Target, a helix-turn-helix transcriptional regulator from Alphaproteobacteria: MDEIRAVEILAALGNEKRLQIFRLLVQAGHGGLNIGEIQLQLVIPPSTLAHHISALVKGGLVSQDKIGREIICKAKYETLENVFTFMMDQCCAGVLPLERLNA
Binder, a nanobody, starting design: QVQLVETGGGLVQAGGSLRLSCAASGNIERIKSMGWFRQAPGKQRELVAAINPDGDHSYADSVKGRFTISRDNTKGSVYLQMNSLKPEDTAVYYCAADIRYRWRRRAIYWGRGTQVTVSS

Predicted complex (target, then binder):
């Protein structure tokens, strides 16, 4: 994971509708949701949903799997976990608390 | 739990109209969005229309301008007025409800479906 890729992933989530879609798919879990189920739960126009799903797929945050005759959208929360791991690398190391008592 | 029962399906000539009704029972206060799906033989179940508690709605492109969705939040009912029906609208129509539980759990509940047949 490098900074450029992390920025790309975070930018894909930096939209109200895309965040709503991603969170819905996280709640759906391993089973995911098809397009109609997402449309039902978010009441979102088809072209708007298609556009946002495409951006999330490009950002590596959503996968689309063909299961039978359906295309199922699933959250790839490992992508987001990897971004947070990258950002939090060496958290709190080398930072000392300020002196609480006055000298 | 929520149970959904569809009524109003049947046989109609092309150009005709039908009104579908869906009555919810059980924990209807947990219902958020409601909608109608349809499934023709050999095809995937597809969304026809959806509506949220505030009255915002969306339609599949194939039915826009011909179908109208409405709901009664207090009864947990949703309706689909289908005008200018075409043979391509022939399908089993299912009522669906988005149910939200505590701990952010969600489920979609489905009715058993009602057949709509449009003859040419």
């Amino acid at each position: 994971m490098d900074e450029i890729r992390a920025v790309e992933i975070l930018a894909a989530l930096g939209n109200e509708k895309r965040l709503q879609i991603f969170r819905l798919l996280v709640q759906a879990g391993h089973g995911g949701l098809n397009i109609g189920e997402i449309q039902l739960q978010l009441v979102i126009p088809p072209s708007t949903l298609a556009h946002h799903i495409s951006a999330l797929v490009k950002g590596g945050l959503v996968s689309q799997d063909k299961i039978g005759r359906e295309i199922i959208c699933k959250a790839k929360y490992e992508t987001l976990e990897n971004v947070f791991t990258f950002m939090m690398d060496q958290c709190c190391a080398g930072v000392l608390p300020l002196e609480r008592l006055n000298a | 739990q929520v149970q959904l029962v569809e009524t109003g399906g049947g046989l109609v000539q092309a150009g005709g109209s039908l009104r579908l009704s869906c009555a919810a029972s059980g924990n209807i206060e947990r219902i958020k969005s409601m909608g109608w799906f349809r499934q023709a033989p050999g095809k995937q179940r597809e969304l026809v229309a959806a509506i949220n508690p505030d009255g915002d709605h969306s339609y599949a492109d194939s039915v826009k301008g011909r179908f109208t969705i409405s709901r009664d939040n207090t009864k947990g009912s949703v309706y689909l007025q289908m005008n200018s029906l075409k043979p391509e609208d022939t399908a089993v129509y299912y009522c669906a409800a988005d149910i939200r539980y505590r701990w952010r759990r969600r489920a979609i509940y489905w009715g058993r479906g009602t057949q709509v047949t449009v003859s040419s």
All structures here are computed, and each verdict comes from predicted interface scores, not from affinities measured in a laboratory; residues are numbered sequentially along each chain.

What happens to the starting design when S33A is made in CDR1, the first of the nanobody's three variable loops? The binder's Ser33 packs against the target's Leu40, in a helix, and its side chain hydrogen-bonds to that residue's backbone.

Prediction: the substitution is tolerated, with binding expected to be about the same, so the starting design remains the best design so far. Ala33 gives up the hydrogen bond but still packs on Leu40. A small nonpolar side chain probably suits leucine well enough to offset the loss.

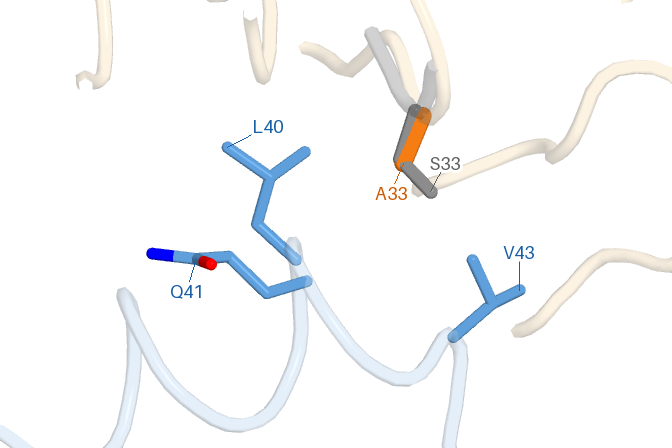
Close-up of S33A, with the old side chain in gray, the new one in orange and the target's Leu40, Gln41 and Val43 in blue. Only one of the repeated predictions is pictured each time, with dashes for its possible hydrogen bonds; some don't hold up in repeat predictions, and the text doesn't count them.

The next step combines S33A with S58L in CDR2 and A96L in CDR3. In the starting design, Ser33 has the contacts just described, Ser58 lightly touches the target loop residues Val43, Ile44 and Pro45, and Ala96 grazes Leu40. How does the trio fare?

Prediction: the set is severely damaging, and the starting design is kept. The model no longer places the binder with confidence, so there are no new contacts to read. Because S33A alone is tolerated, suspicion falls on the two leucines, whose bulk may not fit, but this step cannot separate them.

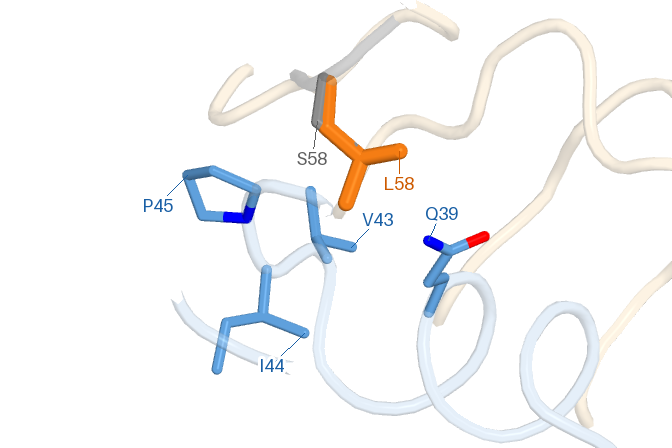
Close-up of S58L, laid onto the earlier design's pose, near the target's Gln39, Val43, Ile44 and Pro45.

Suppose only position 58 changes, by S58K. The serine being replaced makes light contact with the target's Val43, Ile44 and Pro45. Does a long, positively charged side chain work here?

Prediction: binding is strongly diminished, and the substitution is dropped. The modelled complex loses its confident arrangement. A likely reason is that lysine brings both length and charge to a mostly nonpolar patch that offers it no obvious partner.

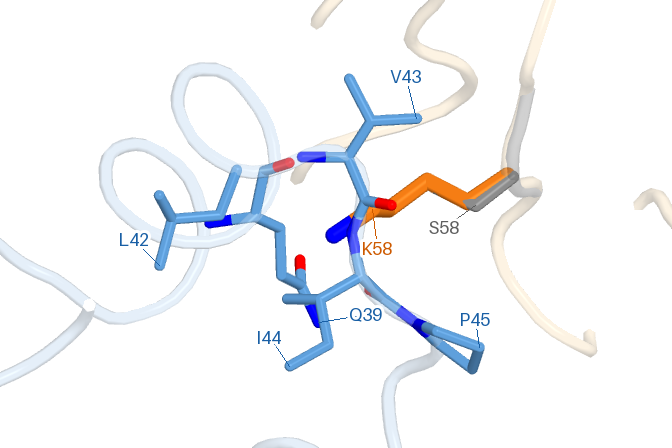
Close-up of S58K, laid onto the earlier design's pose, near the target's Gln39, Leu42, Val43, Ile44 and Pro45.

Gly35 lies in CDR1 and has no side chain; it only brushes the target's Leu40. What should be expected of G35Y, which puts a large aromatic ring at this spot?

Prediction: the variant is far less likely to bind, by the model, and the starting design still stands. No reliable pose survives from which to read Tyr35's contacts. The simplest inference is size: a position occupied by glycine beside the target may have no room for a ring.

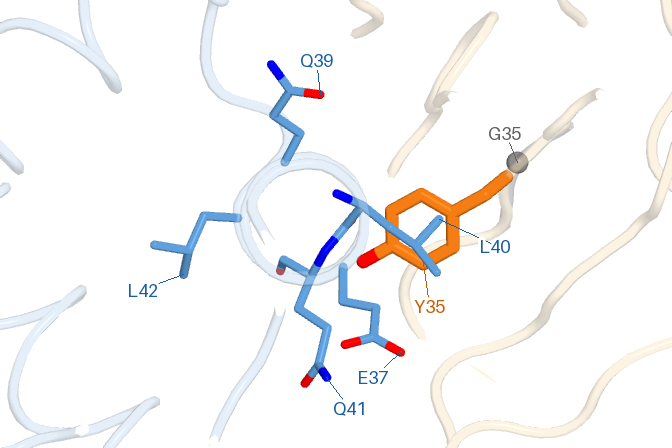
Close-up of G35Y, laid onto the earlier design's pose, near the target's Glu37, Gln39, Leu40, Gln41 and Leu42.

Three substitutions now arrive together: Y59F in CDR2, D98S in CDR3 and I108V, also in CDR3. Tyr59 skims the target's Pro46, Asp98 packs on Gln41, and Ile108 packs on Glu37, Leu40 and Gln41. Is the combination better or worse than the starting design?

Prediction: it is advantageous, by a plain margin, and all three substitutions are carried forward in a new best design. Phe59 lightly touches Pro45 and Pro46, Ser98 packs on Leu40 as well as Gln41, and Val108 keeps Glu37 and Leu40. Elsewhere, the binder's Leu47 now reaches Pro46 and Asn52 reaches Val43, while Gly42 and Gln44 lose their contacts with the target's Arg69. Removing aspartate's charge beside Leu40 may help, but the three effects are not separated.

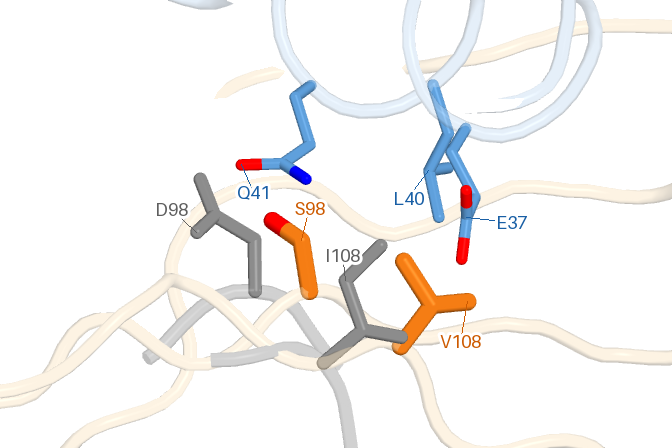
Close-up of I108V and D98S, near the target's Glu37, Leu40 and Gln41.

With those three in place, consider M34H in CDR1 together with R105F in CDR3. Met34 touches Leu40 only slightly. Arg105 packs on the target's Ala28 and hydrogen-bonds to its backbone. What does the pair do?

Prediction: binding is diminished, clearly though not drastically, and neither substitution is kept. His34 still just touches Leu40, while Phe105 packs on Gln27 instead of Ala28. The contacts from Leu47 to Pro46 and from Asn52 to Val43 also disappear. Phenylalanine cannot replace arginine's side-chain hydrogen bond, which may be part of the cost, although histidine's share is unknown.

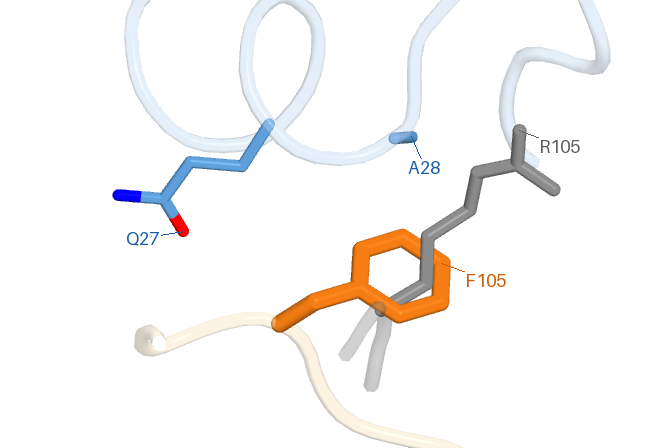
Close-up of R105F, near the target's Gln27 and Ala28.

Can the best design so far accept A50K in CDR2 along with A97F and R106Y in CDR3? Ala50 packs on the target's Leu40 and Val43, Ala97 is just within reach of Leu40, and Arg106 packs on Leu24 and Gln41, with a hydrogen bond to Gln41.

Prediction: the trio is heavily damaging, and the best design is unchanged. The model finds no dependable placement, so the fate of each contact is unknown. Lysine's charge next to Leu40 and Val43 is one plausible problem and phenylalanine's bulk another, but the step does not tell them apart.

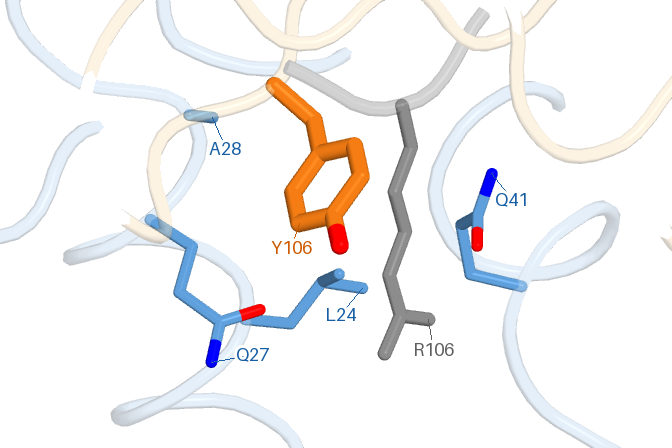
Close-up of R106Y, near the target's Leu24, Gln27, Ala28 and Gln41.

M34W is a single substitution in CDR1. It exchanges Met34, which makes only slight contact with the target's Leu40, for the largest of the standard side chains. Is tryptophan accepted?

Prediction: no; the variant is much less likely to bind, by the model, and Met34 stays. Confidence in the complex is lost, leaving no contacts to compare. Tryptophan's size is the likeliest cause, since its nonpolar character alone should not trouble a neighboring leucine.

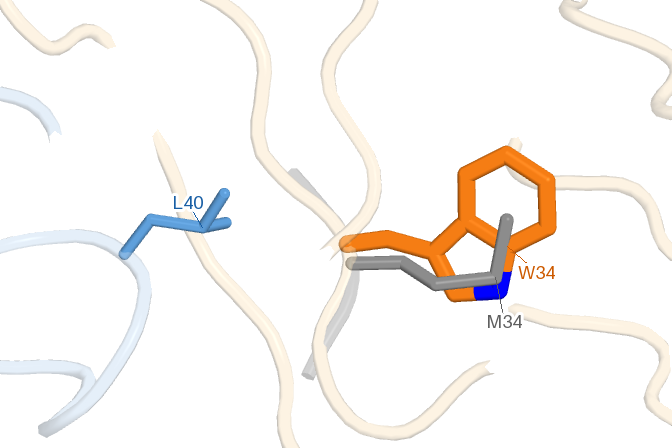
Close-up of M34W, near the target's Leu40.

What if S33F in CDR1 is paired with A97V in CDR3? In the best design so far, Ser33 hydrogen-bonds through its side chain to the backbone of Leu40, and Ala97 lies at the edge of contact with the same target residue.

Prediction: the pair is expected to diminish binding greatly, and it is set aside. Once more the model offers no trustworthy pose. Both side chains grow, phenylalanine by much more than valine, so crowding around Leu40 is a reasonable guess, with the blame unassigned.

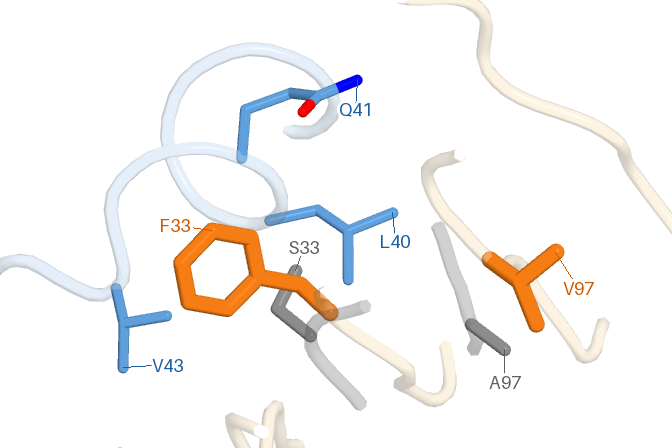
Close-up of S33F and A97V, near the target's Leu40, Gln41 and Val43.

Position 35 comes up again, this time with G35I. The binder's glycine still has only a faint contact with Leu40. Would a branched, nonpolar side chain do well there?

Prediction: the substitution is profoundly damaging, and Gly35 is retained. No confident complex remains. Isoleucine is not aromatic, yet it fares as badly as tyrosine did, which suggests that any sizeable side chain is a problem here, whatever its type.

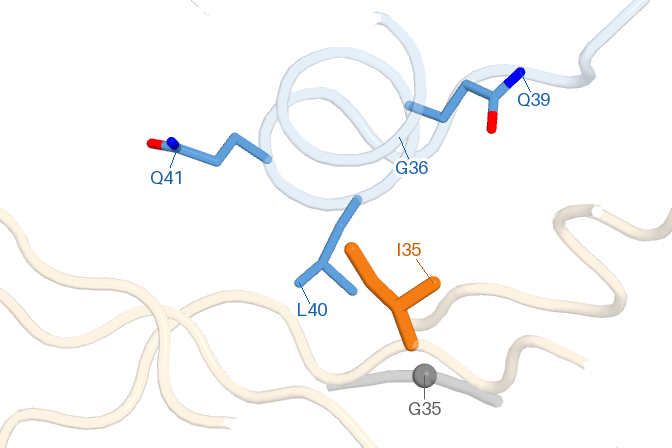
Close-up of G35I, laid onto the earlier design's pose, near the target's Gly36, Gln39, Leu40 and Gln41.

Next come F59V in CDR2 and R106Y in CDR3. Phe59 lightly touches the target's Pro45 and Pro46; Arg106 packs on Leu24 and Gln41 and hydrogen-bonds to Gln41. Does the double variant improve on the best design so far?

Prediction: it is less likely to bind, by a clear but moderate margin, and is not adopted. Val59 keeps only a light touch on Pro46. Tyr106 still packs on Leu24 and Gln41 without the hydrogen bond, though Ser98 gains one to Gln41 and Ser33 packs on Leu40. With gains and losses this mixed, the contacts do not explain the drop.

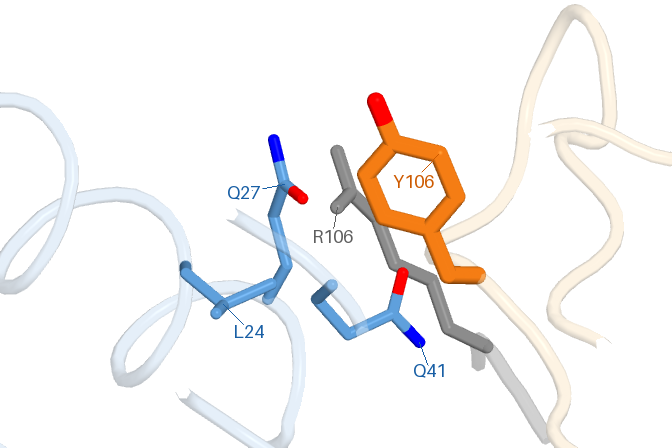
Close-up of R106Y, near the target's Leu24, Gln27 and Gln41.

S33A returns, now joined by R106S in CDR3. Ser33 hydrogen-bonds to Leu40's backbone, while Arg106 packs on Leu24 and Gln41 and hydrogen-bonds to Gln41. Where does this pair lead?

Prediction: it is expected to boost binding plainly, and both substitutions enter the new best design. Ala33 packs on Leu40, and Ser106 keeps a hydrogen bond to Gln41 while giving up the packing. Since S33A alone made little difference in the starting design, R106S may account for more of the gain; a short, uncharged side chain could suit this spot better than a long charged one. The backgrounds differ, so that remains tentative.

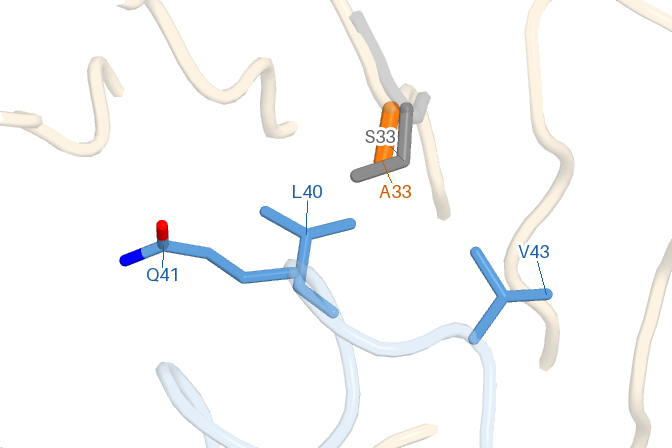
Close-up of S33A, near the target's Leu40, Gln41 and Val43.

How does S58A affect this improved design? Ser58, in CDR2, now packs firmly on the target's loop residues Val43, Ile44 and Pro45.

Prediction: the substitution is advantageous, again by a plain margin, and Ala58 is carried forward. It packs on the same three residues. As the contacts are unchanged, the likely benefit is polarity: alanine has no hydroxyl group to bury against a nonpolar patch.

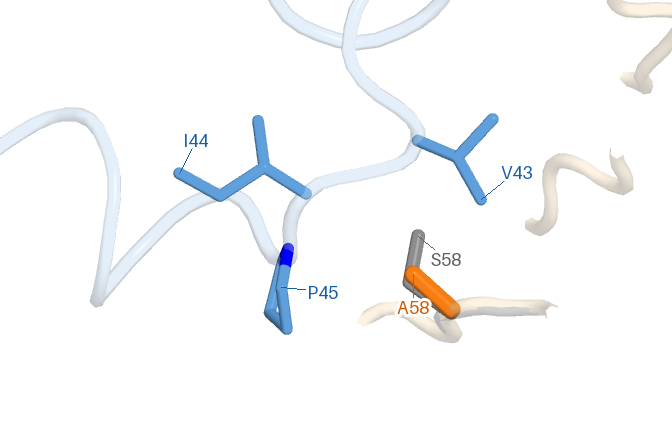
Close-up of S58A, near the target's Val43, Ile44 and Pro45.

N52K and A58F, both in CDR2, are tried together. Asn52 packs on Val43, and Ala58 packs on Val43, Ile44 and Pro45. Does more reach along this loop help?

Prediction: the two are jointly very damaging, and Asn52 and Ala58 both stay. The complex can no longer be modelled with confidence. Phenylalanine is nonpolar like its neighbors, so its size is the more likely difficulty, while lysine adds a charge near Val43; either could be responsible.

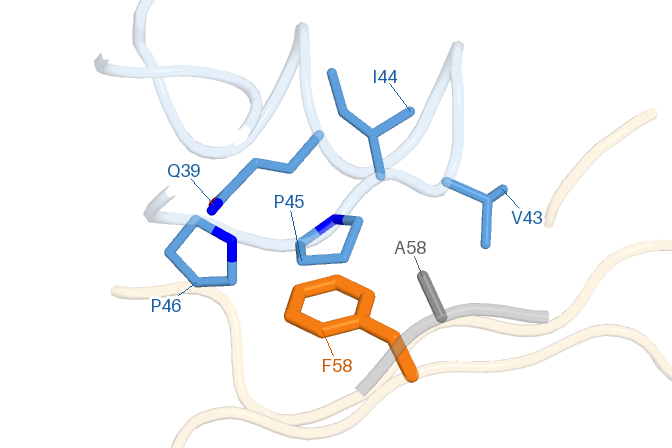
Close-up of A58F, near the target's Gln39, Val43, Ile44, Pro45 and Pro46.

A58M tests a flexible, nonpolar side chain on its own. Alanine at this position packs on Val43, Ile44 and Pro45. Is methionine a fair exchange?

Prediction: far from it; binding is expected to fall sharply, and alanine is kept. Yet Met58 packs on the same three target residues, so the listed contacts do not explain the result. Size is the plain difference between the two side chains, and a strain that the contacts do not show is possible.

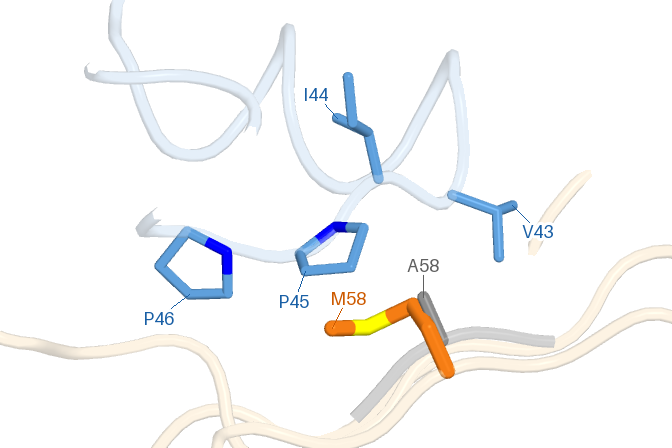
Close-up of A58M, near the target's Val43, Ile44, Pro45 and Pro46.

Does the hydrogen bond from the binder's Ser106 to the target's Gln41 matter? S106A, in CDR3, removes the side-chain hydroxyl.

Prediction: the change is tolerated, with binding about level, so Ser106 remains in the best design so far. Ala106 only grazes Gln41 and the hydrogen bond is gone. That bond probably contributes little, perhaps because water can satisfy the same polar groups.

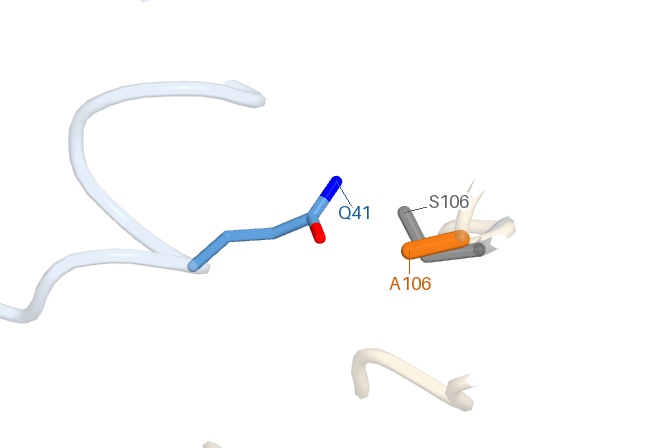
Close-up of S106A, near the target's Gln41.

Ile51 sits in CDR2 and has a marginal contact with Val43. What follows from I51N, which trades a nonpolar side chain for a polar one?

Prediction: the model sees no real difference, and Ile51 is kept. Asn51 touches Val43 just as lightly. Around it, Asp56 gains contact with Val43 and Ser98 with Leu40, while Ala50 loses Val43. A residue this marginal to the interface probably has little influence through its own polarity.

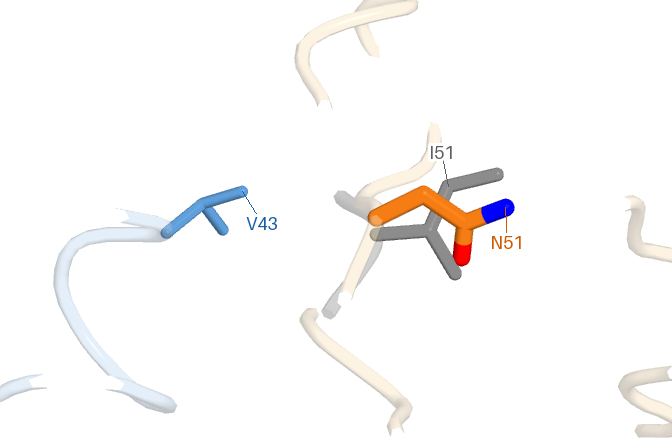
Close-up of I51N, near the target's Val43.

Finally, A96S and R104K are made together in CDR3. Ala96 slightly touches Leu40, and Arg104 sits close to the target's Arg23, a residue of the same charge. Does the pair shift the balance?

Prediction: it is tolerated, neither gaining nor losing appreciably, and the best design so far is unchanged. Ser96 still lightly touches Leu40, and Lys104 has no steady contact with the target. Lysine carries the same positive charge as arginine, so the swap would not be expected to cure any repulsion from Arg23.

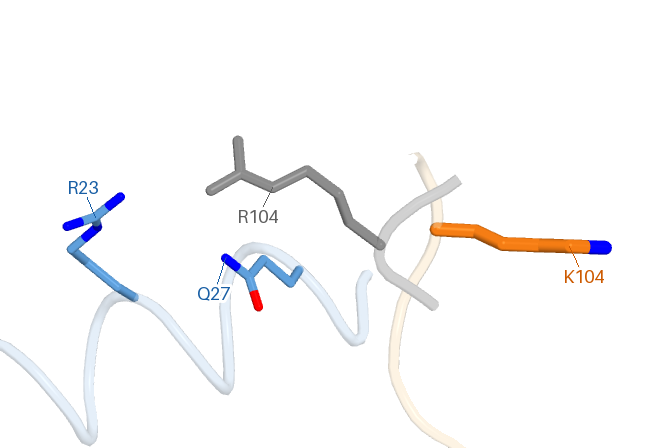
Close-up of R104K, near the target's Arg23 and Gln27.

The overall best design is the one carrying S33A, S58A, Y59F, D98S, R106S and I108V, and it is predicted to bind far better than the starting design: QVQLVETGGGLVQAGGSLRLSCAASGNIERIKAMGWFRQAPGKQRELVAAINPDGDHAFADSVKGRFTISRDNTKGSVYLQMNSLKPEDTAVYYCAASIRYRWRRSAVYWGRGTQVTVSS

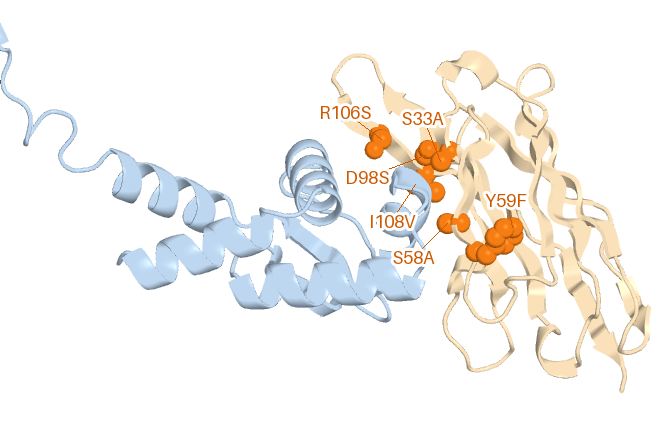
The whole final complex, with the target in pale blue, the binder in pale orange and the side chains that differ from the start as orange spheres.

What does this target want from a binder? The predictions favor a close-fitting, largely nonpolar surface against Leu40 and the loop from Val43 to Pro46. Position 58 gives the clearest lesson: alanine beats serine, while lysine and methionine alone are very damaging, as are leucine and phenylalanine in combinations. Small and nonpolar is the safest choice there. Position 35 favors glycine, and position 33 accepts serine or alanine. Tryptophan is a poor choice at position 34. Alanines 50 and 97 are best left small, though larger residues there were tested only alongside other changes.

Toward Gln41, a short, uncharged residue at position 106 appears sufficient, and its hydrogen bond looks dispensable. Phe59, Ser98 and Val108 belong to a favorable set whose individual merits are unknown. Phe37 and Leu47, in the framework, add nonpolar contacts with Leu40 and Pro46 respectively, but were never varied. Near Arg23, swapping one positive residue for another offers no clear gain, and a negative one remains untested. Above all, the predictions advise against adding bulk or charge where the binder lies close to Leu40 and Val43, even when the new side chain seems able to make more contacts.